# Side-chain choices in a minibinder for a type 12 methyltransferase

The starting design is a 67-residue minibinder whose three helices sit against a largely helical patch of a type 12 methyltransferase from Gammaproteobacteria. All structures and binding effects here are computed, not measured.

Target sequence: MSEHNDYYSHGRTELVAQLPVGSDACVLELGCGSGTTSILIKKEGKARELWGIEKFPDAAARARASNALDTLLEGDLEDLIDQLPKKHFTHIIAGDVLEHVVDPWDVCNRLNACLKSEGVFICSIPNIRNLSFILALLFKKRFEYKDSGVLDRTHLRFFARKDVHDLFANTGYSNITIGPVRPKKKLSYKIGKLLFGDLLTKGFLVLAKKGGA

Starting design: SESAVLQLILDSIDAADDDDDEESEEERKEREEIKAIARRLQRSHRRRFGTSEEADLQFLRRVLLLR

Predicted complex (target, then binder):
């Protein structure tokens, strides 16, 4: 077992893929955890400046020890936004963060002010309108919180595609794209997505551009 | 004999796994339960509308209205 491989196996490669290569990007990672995604961003040369926010002390300590972050703010995202510079970041990355936030509408609005013109918000967010949930609710008559997945007990907010769109459209973003978080190349996967759309999608990958110039 | 439409639905459920980790026992059980529901719905539809290719395609159309 190699420690070198841990951040490749735990890092959000699908989110890092959305960042431009060799860029002057100034990136804010929300919920950076122990820094595994932060390390990938720096190793791939995708951020000139990298900030992180992490709520949990043990994870924040490990993120600091990684030396990937130029600035780390430890604490609750909703409390810390006012400490962020305005019109500073080219990109914000939030992997599975917004569903844990009490007021994601306020957070997205306040974070918009922290983005430069044409800045991009990149996130992943669970899809409540999936077949597993729908069939369990309708036919098994269950709305069961679990230790993981879309109905993870720690989730506070639930979104279908249209709700994700409206979250960003109503908080100052445009050019909103929403797709499966980990699209696959297999023909059977593509046929399933063609036939069933979001019903077979448990998580979305979202890109939203700050509106206006 | 076997419904091609049902098999397409079952294969699509199996193929559309978005999980980035190895499937847990709970996830496998959940997926099998979804497939069992799909089979029961198709059997119920066939009892009501018959087993013709046309009836099976109508079942698929009704499933797709949920998209």
């Amino acid at each position: 077992m190699s420690e070198h491989n841990d951040y490749y196996s735990h890092g959000r490669t699908e989110l890092v893929a959305q960042l431009p290569v060799g860029s002057d990007a100034c990136v804010l990672e929300l919920g950076c955890g122990s820094g595994t995604t932060s390390i990938l961003i720096k190793k791939e040369g995708k951020a000139r400046e990298l900030w992180g926010i992490e709520k949990f002390p043990d994870a924040a300590a490990r993120a600091r020890a990684s030396n990937a972050l130029d600035t780390l703010l430890e604490g609750d995202l909703e409390d810390l936004i006012d400490q962020l510079p305005k019109k500073h970041f080219t990109h914000i990355i939030a992997g599975d963060v917004l569903e844990h936030v009490v007021d994601p509408w306020d957070v997205c609005n306040r974070l918009n002010a922290c983005l430069k013109s044409e800045g991009v918000f990149i996130c992943s967010i669970p899809n409540i309108r999936n077949l597993s949930f729908i069939l369990a609710l309708l036919f098994k008559k269950r709305f069961e919180y679990k230790d993981s997945g879309v109905l993870d007990r720690t989730h506070l907010r639930f979104f279908a595609r249209k709700d994700v769109h409206d979250l960003f459209a109503n908080t100052g973003y445009s050019n909103i794209t929403i797709g499966p978080v980990r699209p696959k190349k297999k023909l059977s996967y593509k046929i399933g997505k063609l036939l069933f759309g979001d019903l077979l999608t448990k998580g979305f990958l979202v890109l939203a551009k700050k509106g206006g110039a | 004999s076997e419904s091609a439409v049902l098999q397409l639905i079952l294969d699509s459920i199996d193929a559309a796994d978005d999980d980035d980790d190895e499937e847990s026992e709970e996830e496998r059980k959940e997926r099998e339960e979804i497939k069992a529901i799909a089979r029961r719905l198709q059997r119920s539809h066939r009892r009501r509308f018959g087993t013709s290719e046309e009836a099976d395609l109508q079942f698929l159309r009704r499933v797709l209205l949920l998209r």

The binder's first and third helices meet the target's Leu195 and Phe196, while its second lies along Leu131, Leu135 and Phe139. Residues numbered above 100 belong to the target, and all others named belong to the binder. Each candidate is made from and compared with the parent, the best design so far.

## 1. Arg67Phe

Q: True or false: Arg67Phe makes the design a weaker binder.

A: True, it is predicted to weaken. At the binder's C-terminus, Arg67 rests against Leu195 and Phe196 and hydrogen-bonds to the backbone of Leu194, while its own backbone bonds to Arg129. Phenylalanine has no side-chain donor, which may matter, but the candidate cannot be reliably placed. Arg67 stays.

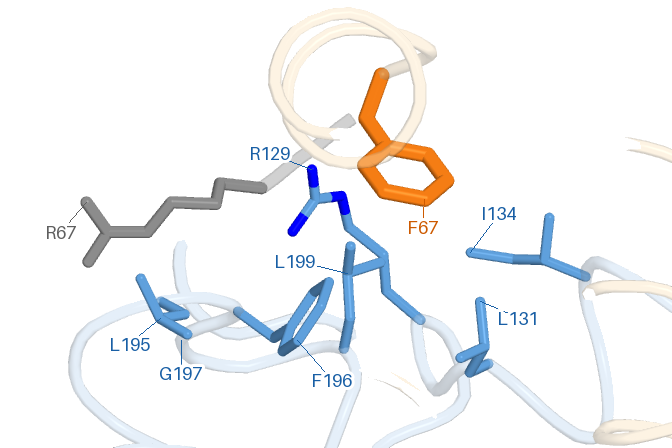
Arg67Phe is overlaid on the parent's pose near Arg129, Leu195 and Phe196, with the old side chain gray, the new one orange and target residues blue. Throughout, dashed lines are the polar contacts of just the one model drawn; the description keeps to bonds found in a majority of the models.

## 2. Asp17Ser and Asp19Trp

Q: Would Asp17Ser with Asp19Trp hurt how this binder sticks?

A: No, the pair should actually help. In helix 1, position 17 trades a backbone hydrogen bond to Lys184 for glancing contact with Lys184, Tyr189 and Leu200. Trp19 grazes Lys184, where Asp19 had no lasting partner. These contacts do not explain the gain, and neither substitution can be credited alone. Both carry forward.

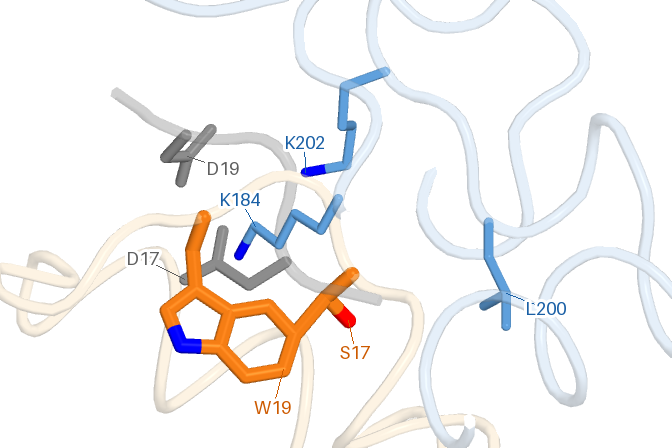
Asp17Ser and Asp19Trp appear with Lys184, Leu200 and Lys202.

## 3. Arg61Ser

Q: Which direction does binding move with Arg61Ser?

A: Nowhere; predicted binding stays about flat. Neither residue at this helix 3 position keeps hold of the target, which probably explains the indifference. The parent is retained.

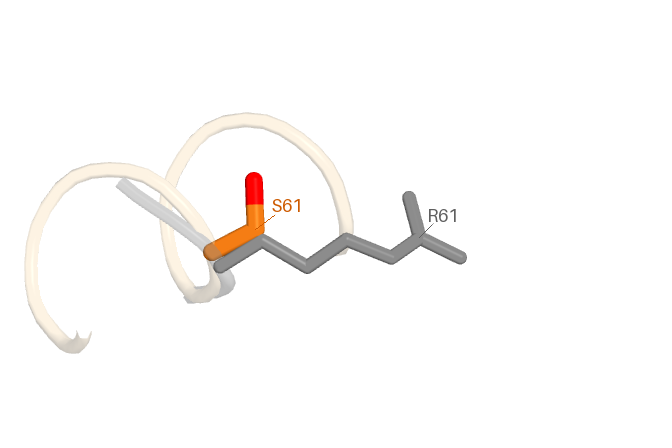
Arg61Ser is shown with no target residue near enough to draw.

## 4. Glu33Asp and Ile37Ala

Q: Do Glu33Asp and Ile37Ala reduce the binder's affinity?

A: Yes, predicted affinity drops sharply. In the parent's helix 2, Glu33 forms a salt bridge with Lys140, and Ile37 nestles against Leu135 and Phe139. The candidate finds no convincing binding position. Shorter side chains could cost both charge pairing and hydrophobic cover, though their effects cannot be separated. Neither substitution is kept.

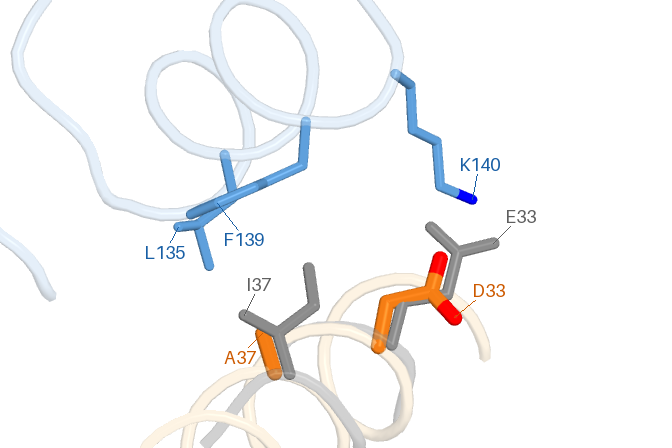
Glu33Asp and Ile37Ala are overlaid on the parent's pose beside Leu135, Phe139 and Lys140.

## 5. Ser12Phe

Q: True or false: Ser12Phe weakens binding.

A: True, modelled binding becomes much weaker. Ser12 in helix 1 lies against Phe196, and with phenylalanine the binder's placement becomes uncertain. A ring probably cannot fit where serine already reaches the target. Ser12 stays.

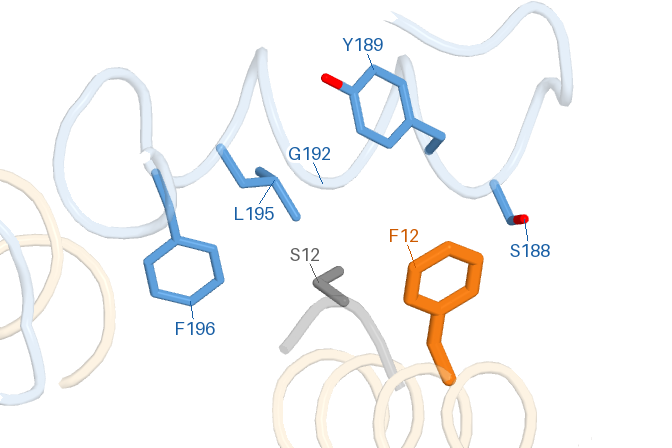
Ser12Phe is overlaid on the parent's pose near Gly192, Leu195 and Phe196.

## 6. Asp18Leu

Q: Would Asp18Leu hurt the binder's grip?

A: Yes, it is predicted to hurt. Asp18 in helix 1 forms a salt bridge with Lys193, which uncharged leucine cannot do. That loss is a plausible cause, although no dependable structure emerges for the candidate. Asp18 stays.

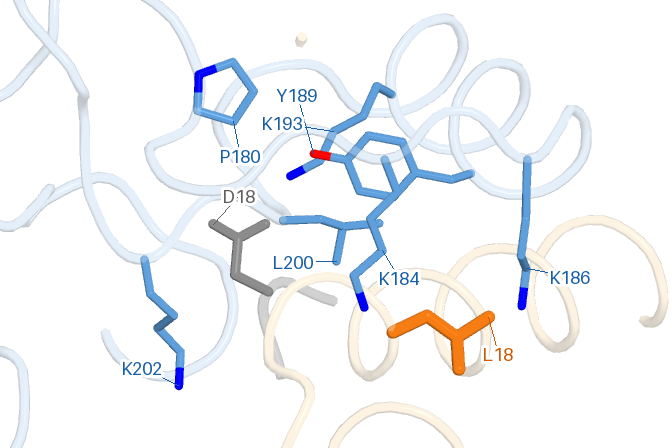
Asp18Leu is overlaid on the parent's pose near Tyr189, Lys193 and Lys202.

## 7. Ala38Phe

Q: Which way does binding move with Ala38Phe?

A: Upward, by a large predicted margin. Ala38 in helix 2 makes no consistent contact, whereas Phe38 reaches Leu131 and Phe196, apparently filling vacant hydrophobic space. Elsewhere, Ala16 exchanges Leu200 for Tyr189, and Asp18 gains contact with Thr201. This candidate becomes the parent.

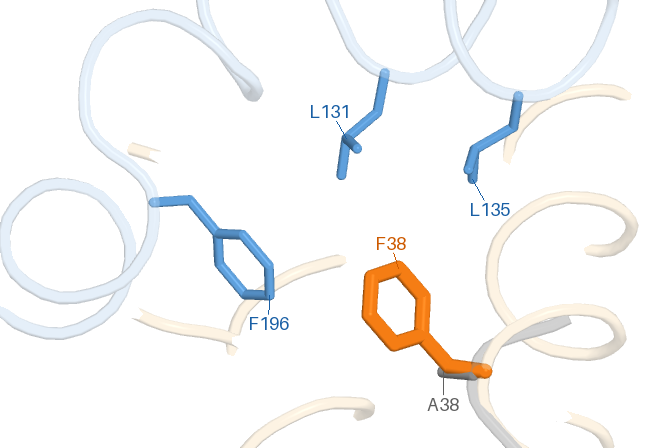
Ala38Phe appears with Leu131, Leu135 and Phe196.

## 8. Ala16Gly

Q: Does Ala16Gly reduce affinity for the target?

A: No, computed affinity seems steady. Ala16 in helix 1 touches Tyr189, Gly192 and Lys193. Glycine gives up that packing, and Asp18 leaves Thr201, but the backbone hydrogen bond from position 16 to Lys193 survives. The methyl group therefore seems dispensable. With no clear gain, the parent stays.

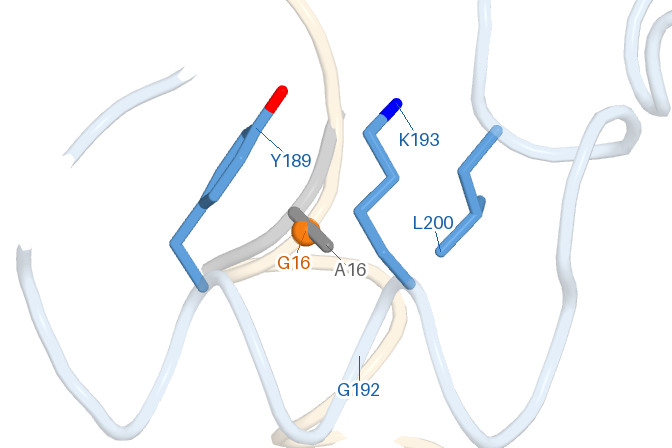
Ala16Gly appears with Tyr189, Gly192, Lys193 and Leu200.

## 9. Ser17Tyr and Ile34Tyr

Q: True or false: Ser17Tyr with Ile34Tyr makes a weaker binder.

A: True, and the predicted loss is large. Ile34 in helix 2 contacts Leu131, Ser132 and Leu135; tyrosine loses Leu131 but hydrogen-bonds to the backbone of Ser132. Position 17 goes from brushing Lys184 and Leu200 to brushing Ser132.

Along helix 1, Ile13 loses Phe196 and Ala16 loses Tyr189 and Gly192, while Ala15 gains Tyr189 and Asp18 pairs with Lys186. Added bulk may displace the binder, but either tyrosine could be responsible. Both are dropped.

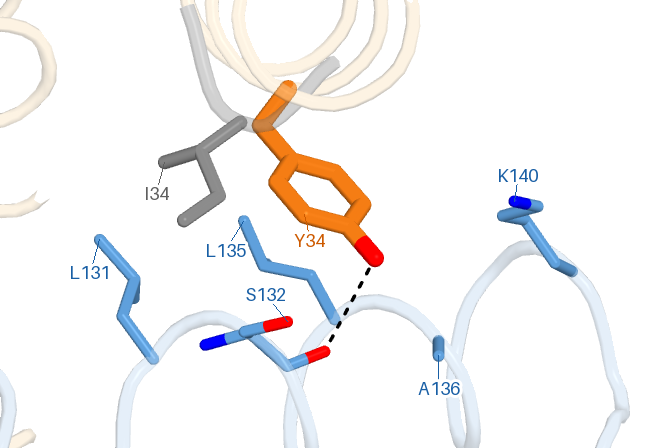
Ile34Tyr appears with Leu131, Ser132 and Leu135.

## 10. Leu8Tyr and Phe38Tyr

Q: Would Leu8Tyr and Phe38Tyr hurt how the binder sticks?

A: Yes, they are expected to hurt. Tyr8 in helix 1 keeps leucine's contact with Leu195 and adds Ile191. Tyr38 still meets Leu131 and Phe196, while Ala16 loses Tyr189. The contacts offer little explanation, though a hydroxyl in either oily setting may be costly to strip of water. The parent stays.

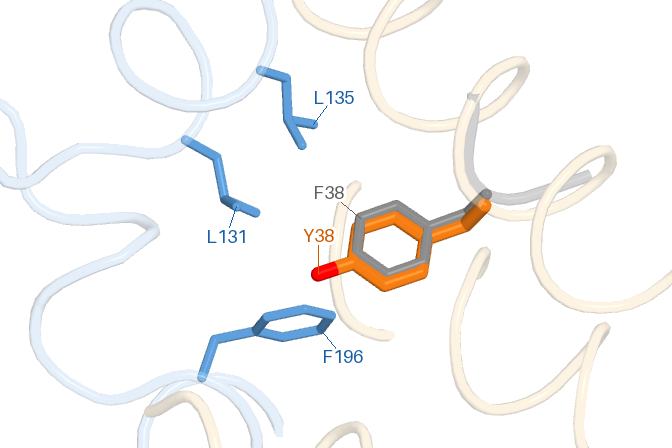
Phe38Tyr appears with Leu131, Leu135 and Phe196.

## 11. Ala16Leu

Q: Which direction does binding move with Ala16Leu?

A: Downward, in the prediction. Leucine keeps Tyr189 and reaches Leu200, but loses Gly192 and Lys193, including the backbone hydrogen bond. Asp18 loses its Lys193 salt bridge and Thr201 contact, and Trp19 parts from Lys202. Since glycine is tolerated, excess size is the likely problem. Ala16 stays.

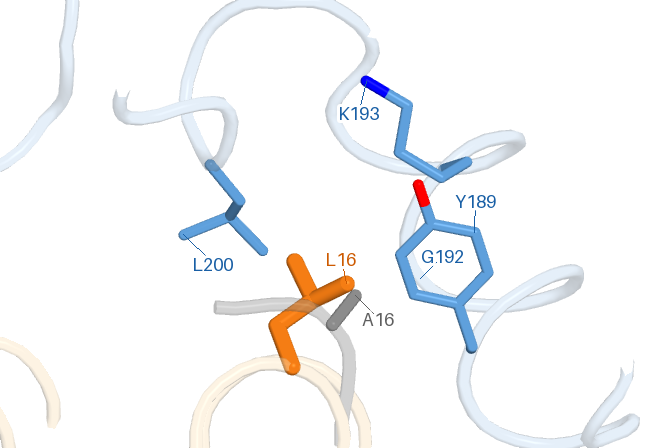
Ala16Leu appears with Tyr189, Gly192, Lys193 and Leu200.

## 12. Ile34Asp

Q: Does Ile34Asp reduce the binder's affinity?

A: No, modelled affinity increases. Aspartate gives up Leu131 but stays against Ser132 and Leu135, adding a hydrogen bond to Ser132. Glu30 also settles against Ser132, Ile13 moves from Phe196 to Leu131, and Ala16 trades Tyr189 and Gly192 for Leu200. Tyr34 also bonded to Ser132, through that residue's backbone, so the advantage may lie in a compact polar partner. This candidate becomes the parent.

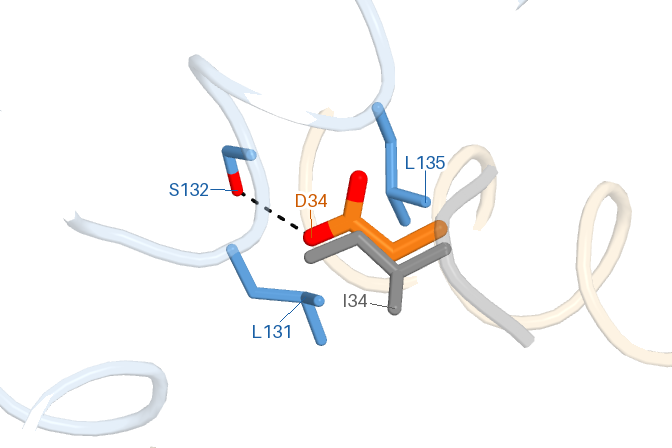
Ile34Asp appears with Leu131, Ser132 and Leu135.

## 13. Leu8Lys

Q: True or false: Leu8Lys weakens binding.

A: True, it is predicted to become far weaker. Leu8 leans on Leu195, whereas the lysine candidate has no trustworthy placement. A charge probably suits this nonpolar surface poorly. Leu8 stays.

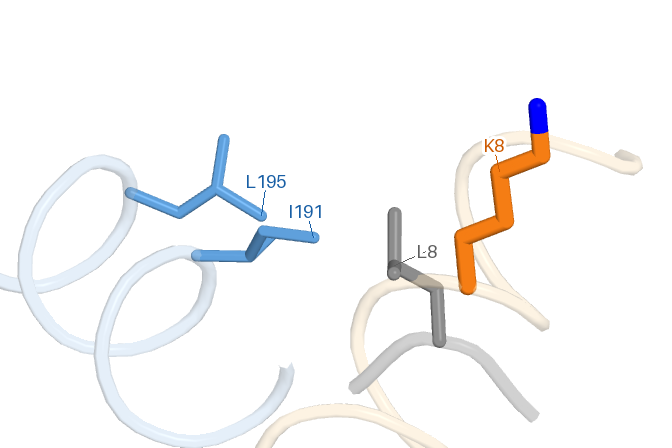
Leu8Lys appears with Ile191 and Leu195.

## 14. Glu30Arg

Q: Would Glu30Arg hurt the binder's hold on the target?

A: Yes, it is predicted to hurt. Glu30 in helix 2 hydrogen-bonds to Ser132 and forms salt bridges with Lys146 and Lys202. Arginine loses these and brings a positive charge near Lys146, suggesting that repulsion replaces attraction. Glu30 stays.

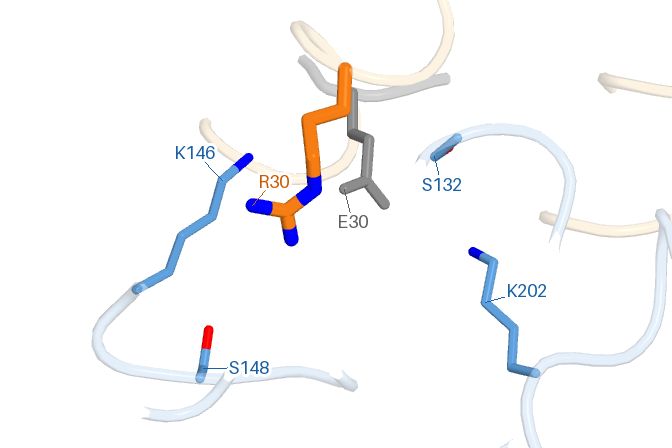
Glu30Arg appears with Ser132, Lys146 and Lys202.

## 15. Leu66Asp

Q: Which way does binding move with Leu66Asp?

A: Steeply downward, as computed. Both residues at this helix 3 position hydrogen-bond to Arg129 through their backbone, so the contacts leave the loss unexplained. Aspartate may destabilize the end of the helix. Leu66 stays.

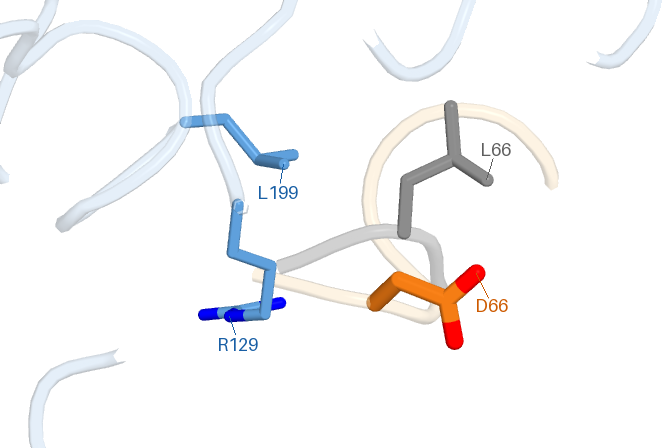
Leu66Asp appears with Arg129 and Leu199.

## What this target wants

The best design is candidate 12, carrying Asp17Ser, Asp19Trp, Ile34Asp and Ala38Phe. It is predicted to bind far better than the start, with a confidently modelled interface.

Final design: SESAVLQLILDSIDAASDWDDEESEEERKEREEDKAIFRRLQRSHRRRFGTSEEADLQFLRRVLLLR

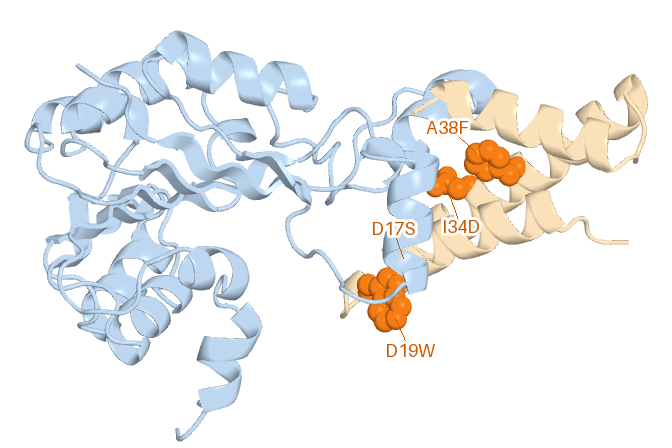
The final complex shows the target in pale blue and the binder in pale orange, with substituted side chains as orange spheres.

The predictions favor a hydrophobic centre: Leu8 against Leu195, Ile37 against Leu135 and Phe139, and Phe38 against Leu131 and Leu135. Ile9, Leu41, Val63 and Leu64 extend this surface but are untested. Around it, they favor acidic side chains at 18, 30 and 34, near the target's lysines and Ser132, along with small residues at 12 and 16 and the retention of Leu66 and Arg67. They disfavor bulk at 12 or 16, positive charge at 8 or 30, shortening 33 and 37 together, and paired tyrosines at 17 and 34 or at 8 and 38.